# Side-chain substitutions in a minibinder against a YCII-related protein

The target was a YCII-related domain-containing protein from Actinomycetes.

Target sequence: MRYMILISTDADAAKQWDEDPTVFDDAHRRLSIELQRTGELVDGNELDPDDATVIGTHRGQVLSMRGPFTEGVEVVGGYYVVDVAAQERAVEIAGMLAETRFSPVEIRRLMH

Starting minibinder sequence: MVVEEILRIIRSAPEEEAVRRIHDLLRRRGFPVSIETLEEIARREGVELEFDDKNPLALRAQIRDLVEEVAR

The two are predicted to dock like this:
């Protein structure tokens, strides 16, 4: 089963990162070693929290706006996609992230 | 050249500043090109490090490992 792990960030989490980035770096390093050992990593990347464009439609016309979907709120700063035997393993993997102490980490199952 | 610039940063800046500046330089080059650059620096400096080219979220930690070893 494949799960997307969505790593959010906000002003508070960014402040913690600025104060001690090693906590976050070490957690990603440990996770990388674990997932290499198990072969569970499908994909992962860092997302620029400041480079977002929102596309919608208004009265049948496509509109685009710069910035996150909701201002002053959590934005996705990174993600993993993992291939695991059960949801419990995806929860366990997400729990290894230091971000869980400061901002939400969301897990979504890939339907295909 | 990016390799020479990274070495200058390592030699002139405090560790956390060096890691931040090097990360900014390397992420613009993309992944796995970022890792290839770290491997080249490690080779030129005679540093023994293994790099993971599968997880971009671990790039910053790997930059830190290199900075620490080269500054030693």
């Amino acid at each position: 089963m494949r799960y997307m792990i969505l790593i959010s960030t906000d002003a508070d989490a960014a402040k913690q990162w600025d104060e001690d980035p090693t906590v976050f770096d070490d957690a990603h390093r440990r996770l990388s070693i674990e997932l290499q050992r198990t072969g569970e990593l499908v994909d992962g990347n860092e997302l620029d929290p400041d480079d977002a464009t929102v596309i919608g439609t208004h009265r049948g016309q496509v509109l685009s706006m710069r910035g996150p979907f909701t201002e002053g709120v959590e934005v996705v700063g990174g993600y993993y996609v993992v291939d695991v035997a059960a949801q419990e393993r995806a929860v366990e993997i997400a729990g290894m992230l230091a971000e869980t102490r400061f901002s939400p980490v969301e897990i979504r199952r890939l339907m295909h | 050249m990016v390799v020479e610039e990274i070495l200058r940063i390592i030699r002139s800046a405090p560790e956390e500043e060096a890691v931040r500046r090097i990360h900014d330089l390397l992420r613009r080059r993309g992944f796995p090109v970022s890792i290839e650059t770290l491997e080249e620096i490690a080779r030129r400096e005679g540093v023994e490090l293994e790099f993971d080219d599968k997880n971009p979220l671990a790039l910053r930690a790997q930059i830190r490992d290199l900075v620490e070893e080269v500054a030693r």

All structures and changes in binding described here were computed, not measured.

## 1. H23Y and L57A

Carrying H23Y and L57A, the binder was predicted to bind far worse than the starting design, which served as the parent sequence. Binder His23, in helix 2, had hydrogen-bonded to target Glu46. Binder Leu57, in helix 4, had rested against target His28 and the strand residues Gly44, Asn45, Glu46 and Tyr80. The variant could not be docked reliably. Alanine would leave much of that surface uncovered, although the tyrosine may also have contributed.

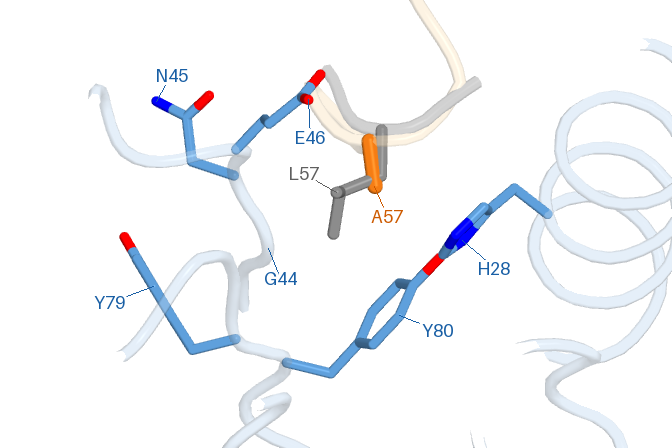
L57A beside target His28, Glu46 and Tyr80, with the old side chain in gray, the new one in orange and target residues in blue. Here and below, any dashes link polar atoms that lie close in one sampled model; only those that persist from model to model count as bonds in the text.

## 2. N55H and A58V

With N55H and A58V, predicted binding weakened. Asn55, in the binder loop before helix 4, had hydrogen-bonded to target Ser32 and Tyr80 while lying against both and against Leu41. Binder Ala58 had only grazed target His28 and Ser32. No dependable binding geometry emerged. An imidazole ring may not reproduce the bonds of a compact amide, but the valine's effect was not separated.

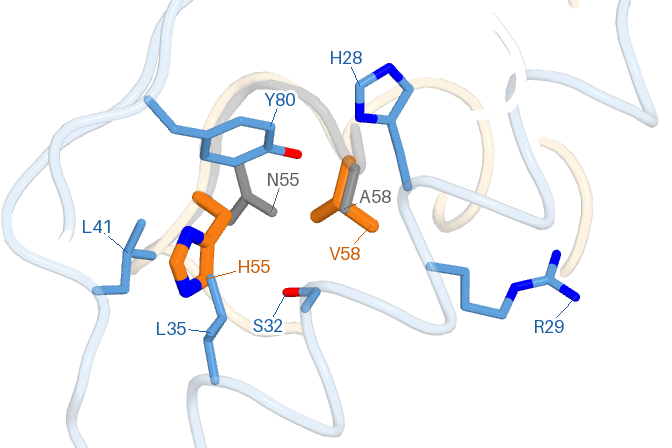
N55H and A58V, overlaid on the earlier pose, near target His28, Ser32, Leu41 and Tyr80.

## 3. L57F

The modeled complex suggested that L57F greatly loosened binding relative to the parent sequence. The substitution put an aromatic ring where the binder's leucine had met target His28, Tyr80 and the Gly44 to Glu46 strand. Hydrophobic character was retained, yet the variant's position on the target was uncertain, leaving no contacts to explain the loss.

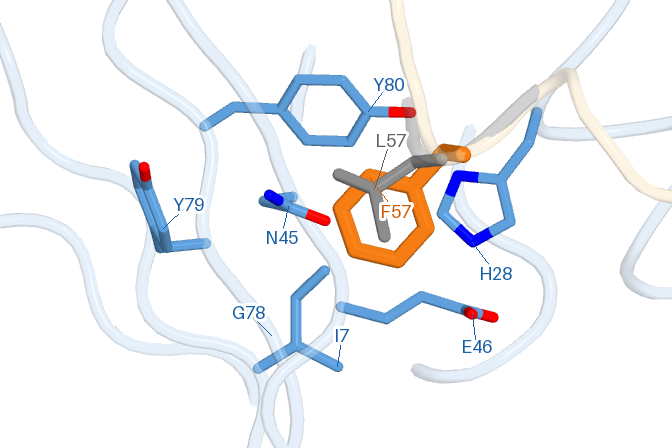
L57F among target Ile7, His28, Glu46, Gly78 and Tyr80.

## 4. E16A and R60V

Carrying E16A and R60V, the binder was expected to bind much more weakly than the parent sequence. Binder Glu16, in helix 2, had merely brushed target Pro21 and Thr22. Binder Arg60, in helix 4, had lain against target Trp17 and Asp25 and formed a salt bridge with the latter. No reliable complex was obtained. Valine has neither the reach nor the charge of arginine, making it the likelier cause.

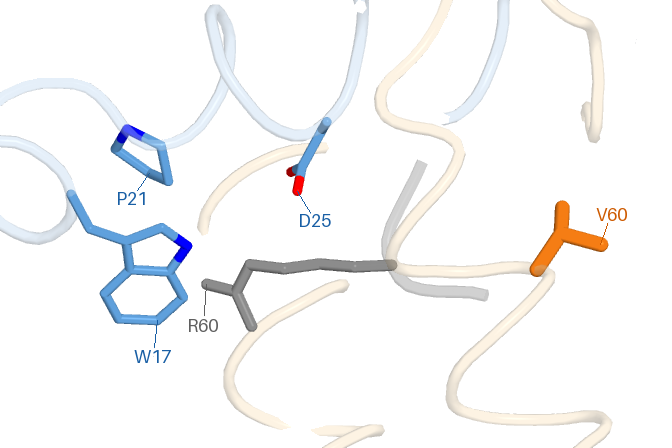
R60V, overlaid on the earlier pose, near target Trp17, Pro21 and Asp25.

## 5. H23K and L57V

With H23K and L57V, computed binding fell sharply, and the binder found no well-defined placement. Lysine could in principle have replaced binder His23's hydrogen bond to target Glu46 with a salt bridge. Valine, shorter than leucine and branched close to the backbone, may have fallen short of the target strands. Either substitution could have been responsible.

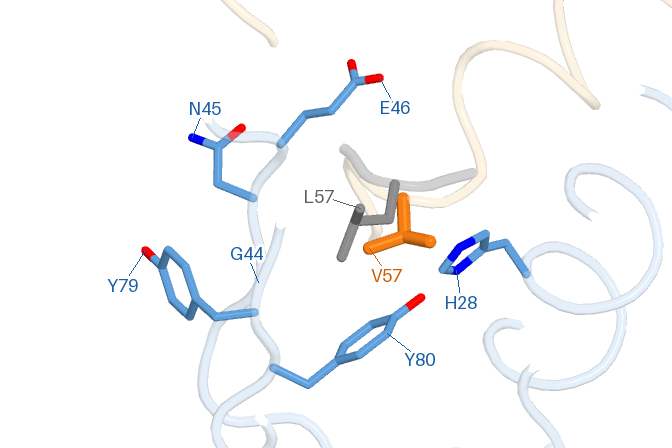
L57V, overlaid on the earlier pose, near target His28, Gly44, Glu46 and Tyr80.

## 6. K54Y

The modeled complex suggested that K54Y left binding essentially unchanged. Lys54, in the binder loop, had made only glancing contact with target Leu41. Tyrosine settled against target Gln36 and Leu41 and hydrogen-bonded to the Leu41 backbone. These additions brought no clear benefit, perhaps because they lay at the rim of the interface, where water competes for polar groups. The starting design remained the parent sequence.

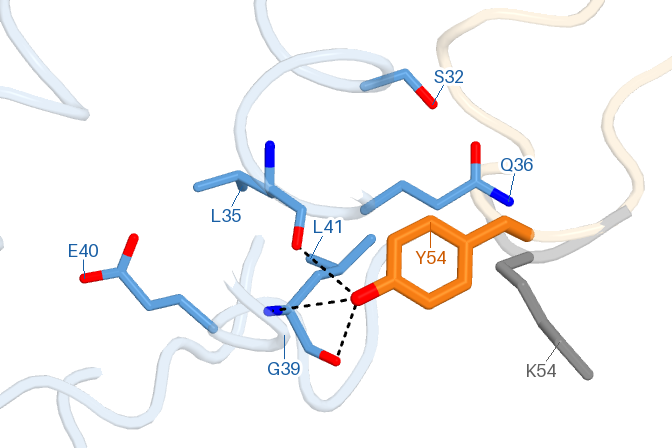
K54Y beside target Ser32, Gln36 and Leu41.

## 7. P56Q and L57V

Carrying P56Q and L57V, the binder was predicted to bind far less well than the parent sequence. Binder Pro56, at the start of helix 4, had sat against target Gly44 and Asn45, next to the surface covered by binder Leu57. The variant had no trustworthy pose. Glutamine would remove proline's backbone constraint, while valine would shorten the neighboring side chain. Valine at 57 had now appeared in two unfavorable variants, though never alone.

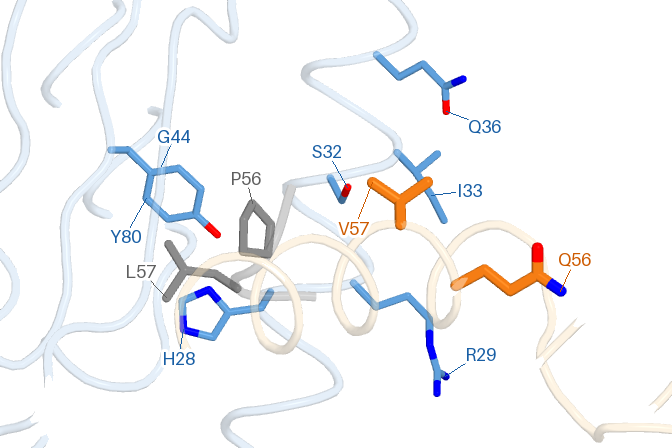
P56Q and L57V, overlaid on the earlier pose, near target His28, Ser32, Gly44 and Tyr80.

## 8. Q62D

With Q62D, predicted binding weakened greatly. Gln62, in binder helix 4, had made no persistent contact with the target, and the aspartate variant could not be placed with confidence. Aspartate is less favorable in a helix than glutamine, but the contacts themselves offered no explanation.

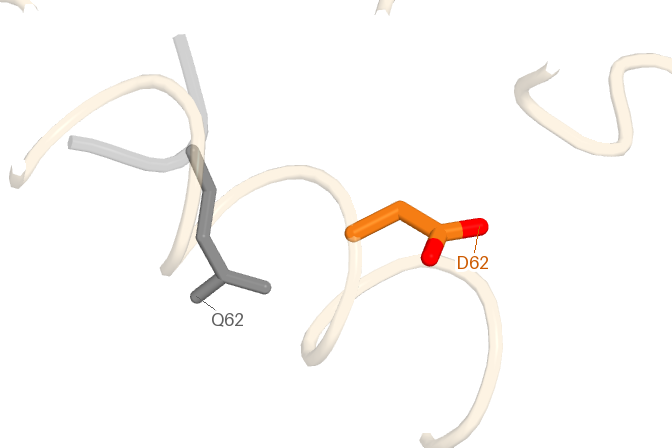
Q62D, overlaid on the earlier pose, with no target residue near enough to be drawn.

## 9. N55G and A58Q

The modeled complex suggested that N55G with A58Q loosened binding considerably, and its geometry was unreliable. Glycine removed the binder side chain that had hydrogen-bonded to target Ser32 and Tyr80, and probably made the loop more flexible. Glutamine added bulk where binder Ala58 had skimmed target His28 and Ser32. As in step 2, the result was consistent with a need for Asn55 without isolating it.

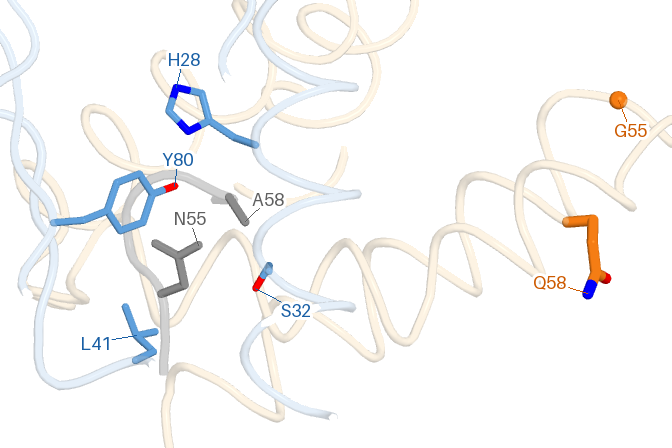
N55G and A58Q, overlaid on the earlier pose, near target His28, Ser32, Leu41 and Tyr80.

## 10. A61G and R64F

Carrying A61G and R64F, the binder was computed to bind far worse than the parent sequence. In binder helix 4, Ala61 had nestled against target Asp25 and Arg29, while Arg64 had touched target Thr22 and formed a salt bridge with Asp25. No credible docking resulted. Glycine tends to destabilize helices and phenylalanine cannot form a salt bridge, so both substitutions plausibly carried a cost.

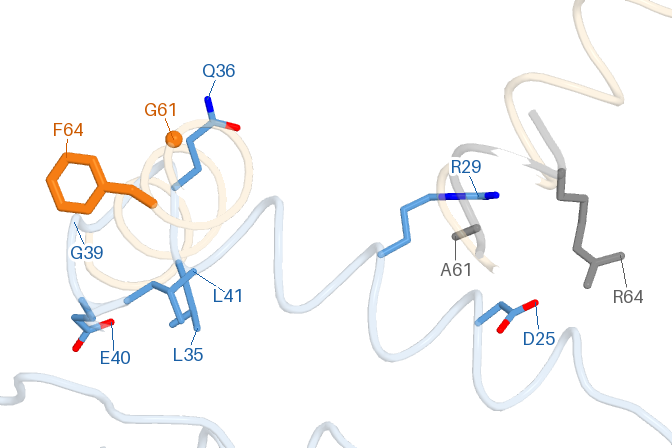
A61G and R64F, overlaid on the earlier pose, with target residues including Asp25 and Arg29.

## 11. E16Q and R60K

With E16Q and R60K, predicted binding dropped steeply, and the binding mode was unresolved. Glutamine neutralized binder Glu16, which had only marginal contact with target Pro21 and Thr22. Lysine kept the charge of binder Arg60 but lacked its flat guanidinium group. If position 60 was responsible, its fit against target Trp17 and Asp25 required more than positive charge.

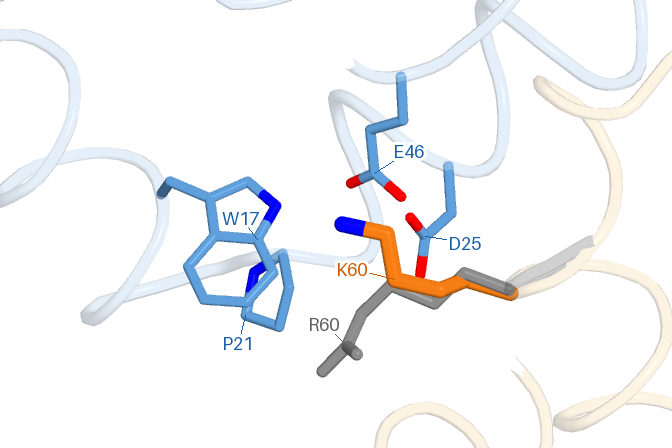
R60K, overlaid on the earlier pose, near target Trp17, Asp25 and Glu46.

## 12. A61S

The modeled complex suggested that A61S loosened binding relative to the parent sequence. Serine added a hydroxyl to the small binder side chain that had rested on target Asp25 and Arg29. Such polar neighbors might be expected to accept it, but the pose was too uncertain to show why the variant fared worse.

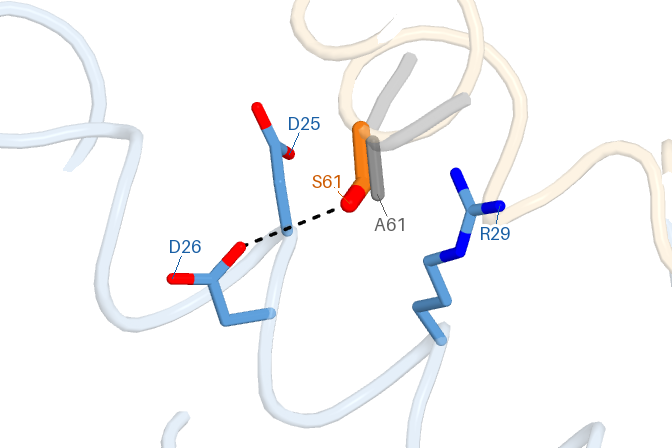
A61S beside target Asp25, Asp26 and Arg29.

## 13. V33E and A61S

Carrying V33E and A61S, the binder was predicted to bind better than the parent sequence. Binder Ser61 kept alanine's contacts with target Asp25 and Arg29 and added a hydrogen bond to Arg29, against which binder Ala58 now also rested. Position 33, in binder helix 3, had no lasting target contact as either valine or glutamate.

Because A61S alone had been unfavorable, V33E made the difference between steps 12 and 13. It presumably acted indirectly, perhaps through the binder's conformation or charge. Both substitutions were carried into the new parent sequence.

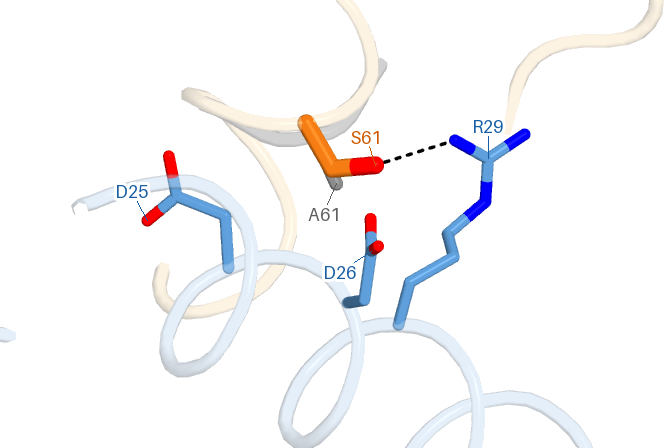
A61S with target Asp25, Asp26 and Arg29.

## 14. N55H and R64F

With N55H and R64F, computed binding weakened markedly, and no convincing complex was found. In the new parent sequence, binder Asn55 still hydrogen-bonded to target Ser32 and Tyr80, and binder Arg64 still touched target Thr22 and paired with Asp25. Replacing both with rings probably disturbed polar anchors at either end of the contact surface, although their shares of the loss were unknown.

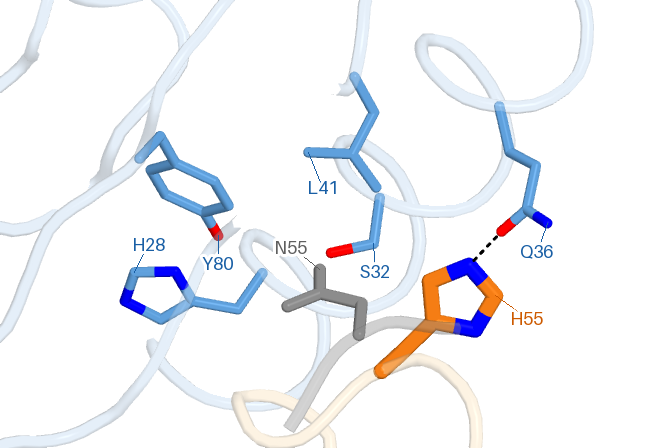
N55H near target His28, Ser32, Leu41 and Tyr80.

## 15. E16D and L57I

The modeled complex suggested that E16D with L57I greatly loosened binding, and the binder's placement was doubtful. Aspartate shortened binder Glu16, at the fringe near target Pro21 and Thr22. Isoleucine matched binder Leu57 in size but, like valine, branches near the backbone. That shape may have fitted poorly between target His28 and the strands, though an effect of E16D was not excluded.

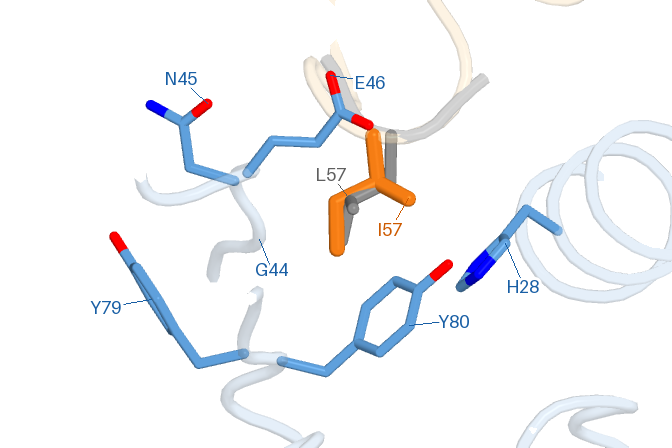
L57I near target His28, Gly44, Glu46 and Tyr80.

## 16. L57F and V67I

Carrying L57F and V67I, the binder was predicted to bind far better than the parent sequence. Binder Phe57 retained leucine's contacts with target His28, Gly44, Asn45, Glu46 and Tyr80 and extended to the strand residues Ile7 and Gly78. Position 67, in binder helix 4, made no sustained target contact before or after. Elsewhere, binder Ser61 exchanged its packing against target Asp25 for a hydrogen bond to that residue's backbone. The binder also lost His23's bond to target Glu46 and Ala58's contact with target Arg29.

Fuller coverage of the strands by the ring was a plausible source of the gain. However, L57F alone had been strongly unfavorable in step 3, so any benefit apparently depended on V67I, the substitutions from step 13, or both. L57F and V67I joined the parent sequence.

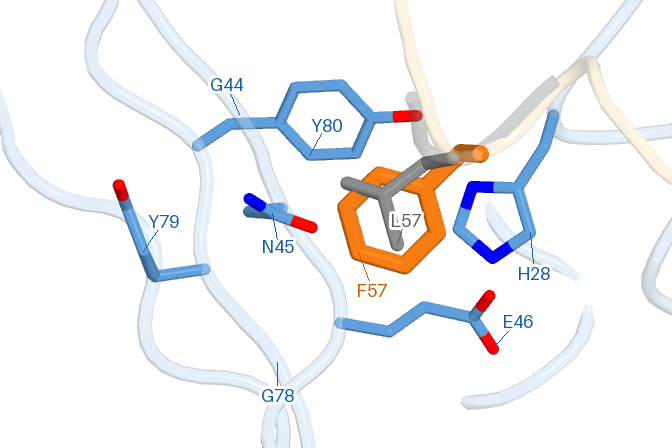
L57F among target His28, Gly44, Glu46, Gly78 and Tyr80.

## 17. K54M and N55D

With K54M and N55D, predicted binding weakened greatly. Binder Met54 lay against target Gln36, as lysine had in this parent sequence. Binder Asp55 kept the hydrogen bond and packing with target Ser32 and touched Leu41, but lost the bond to Tyr80. Aspartate resembles asparagine in shape, yet is charged and lacks a side-chain donor, which may explain the loss. Removal of the lysine's charge could also have contributed.

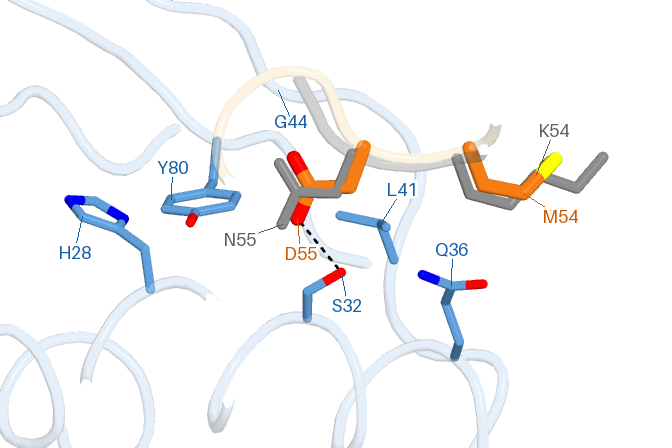
K54M and N55D near target Ser32, Gln36, Leu41 and Tyr80.

## 18. Q62D

The modeled complex suggested that Q62D tightened binding relative to the parent sequence. Whereas binder Gln62 had no stable target partner, Asp62 formed a salt bridge with target Arg29, a likely source of the gain. The same substitution had been strongly unfavorable in step 8, so the intervening changes may have positioned helix 4 to permit this pairing. Q62D was retained.

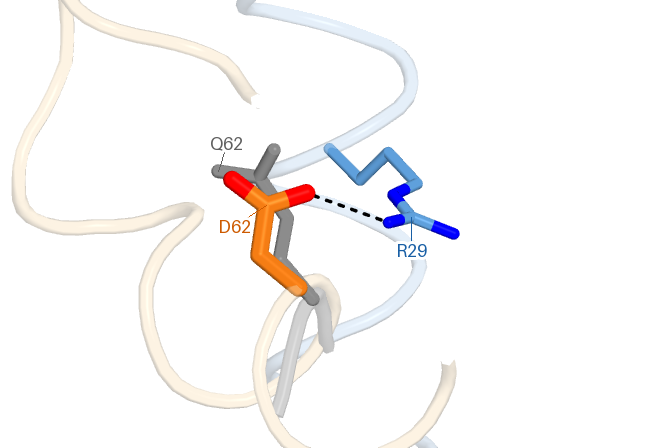
Q62D beside target Arg29.

## The final design and the preferences of the target

The best design overall carried V33E, L57F, A61S, Q62D and V67I. It was predicted to bind far better than the starting design, with a confidently modeled interface.

Final minibinder sequence: MVVEEILRIIRSAPEEEAVRRIHDLLRRRGFPESIETLEEIARREGVELEFDDKNPFALRSDIRDLIEEVAR

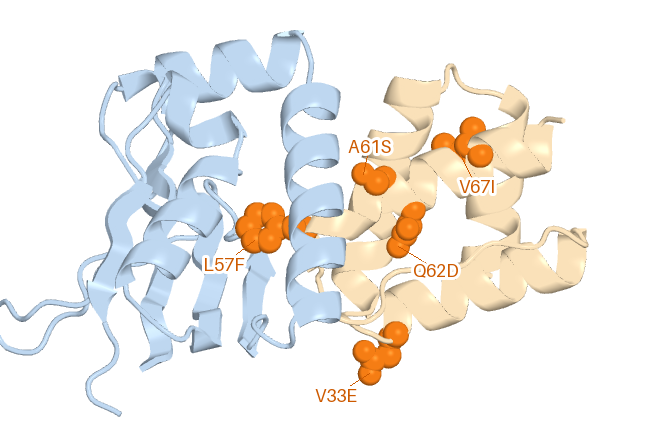
The final complex, with the target in pale blue, the binder in pale orange and side chains that differ from the start as orange spheres.

The predictions favored an interface carried by binder helix 4 and the preceding loop. At its center, position 57 called for a large hydrophobic side chain between target His28 and the strands bearing Ile7, Gly44 to Glu46, Gly78 and Tyr80. Leucine served initially, and phenylalanine reached further in the later background. Beside it, binder Pro56 rested on target Asn45, and a neutral amide at binder position 55 bonded to target Ser32 and Tyr80.

Complementary charges surrounded this center. Binder Arg60 and Arg64 paired with target Asp25, with Arg60 also reaching Glu46 and lying against Trp17. Target Arg29 was met by a small serine at binder position 61 and aspartates at 62 and 65. Binder Arg27 paired with target Asp48, and binder Asp52 hydrogen-bonded to target Ser32 and Gln36, although neither binder position was varied.

The predictions disfavored small or beta-branched residues at binder position 57 and replacement of Asn55, Pro56, Arg60 or Arg64, though all of this evidence came from paired substitutions. Extra rim contacts from tyrosine at 54 offered no clear advantage. Phe57, Ser61 and Asp62 were each unfavorable alone in the starting design, and were favored only alongside other changes, including at least one away from the interface.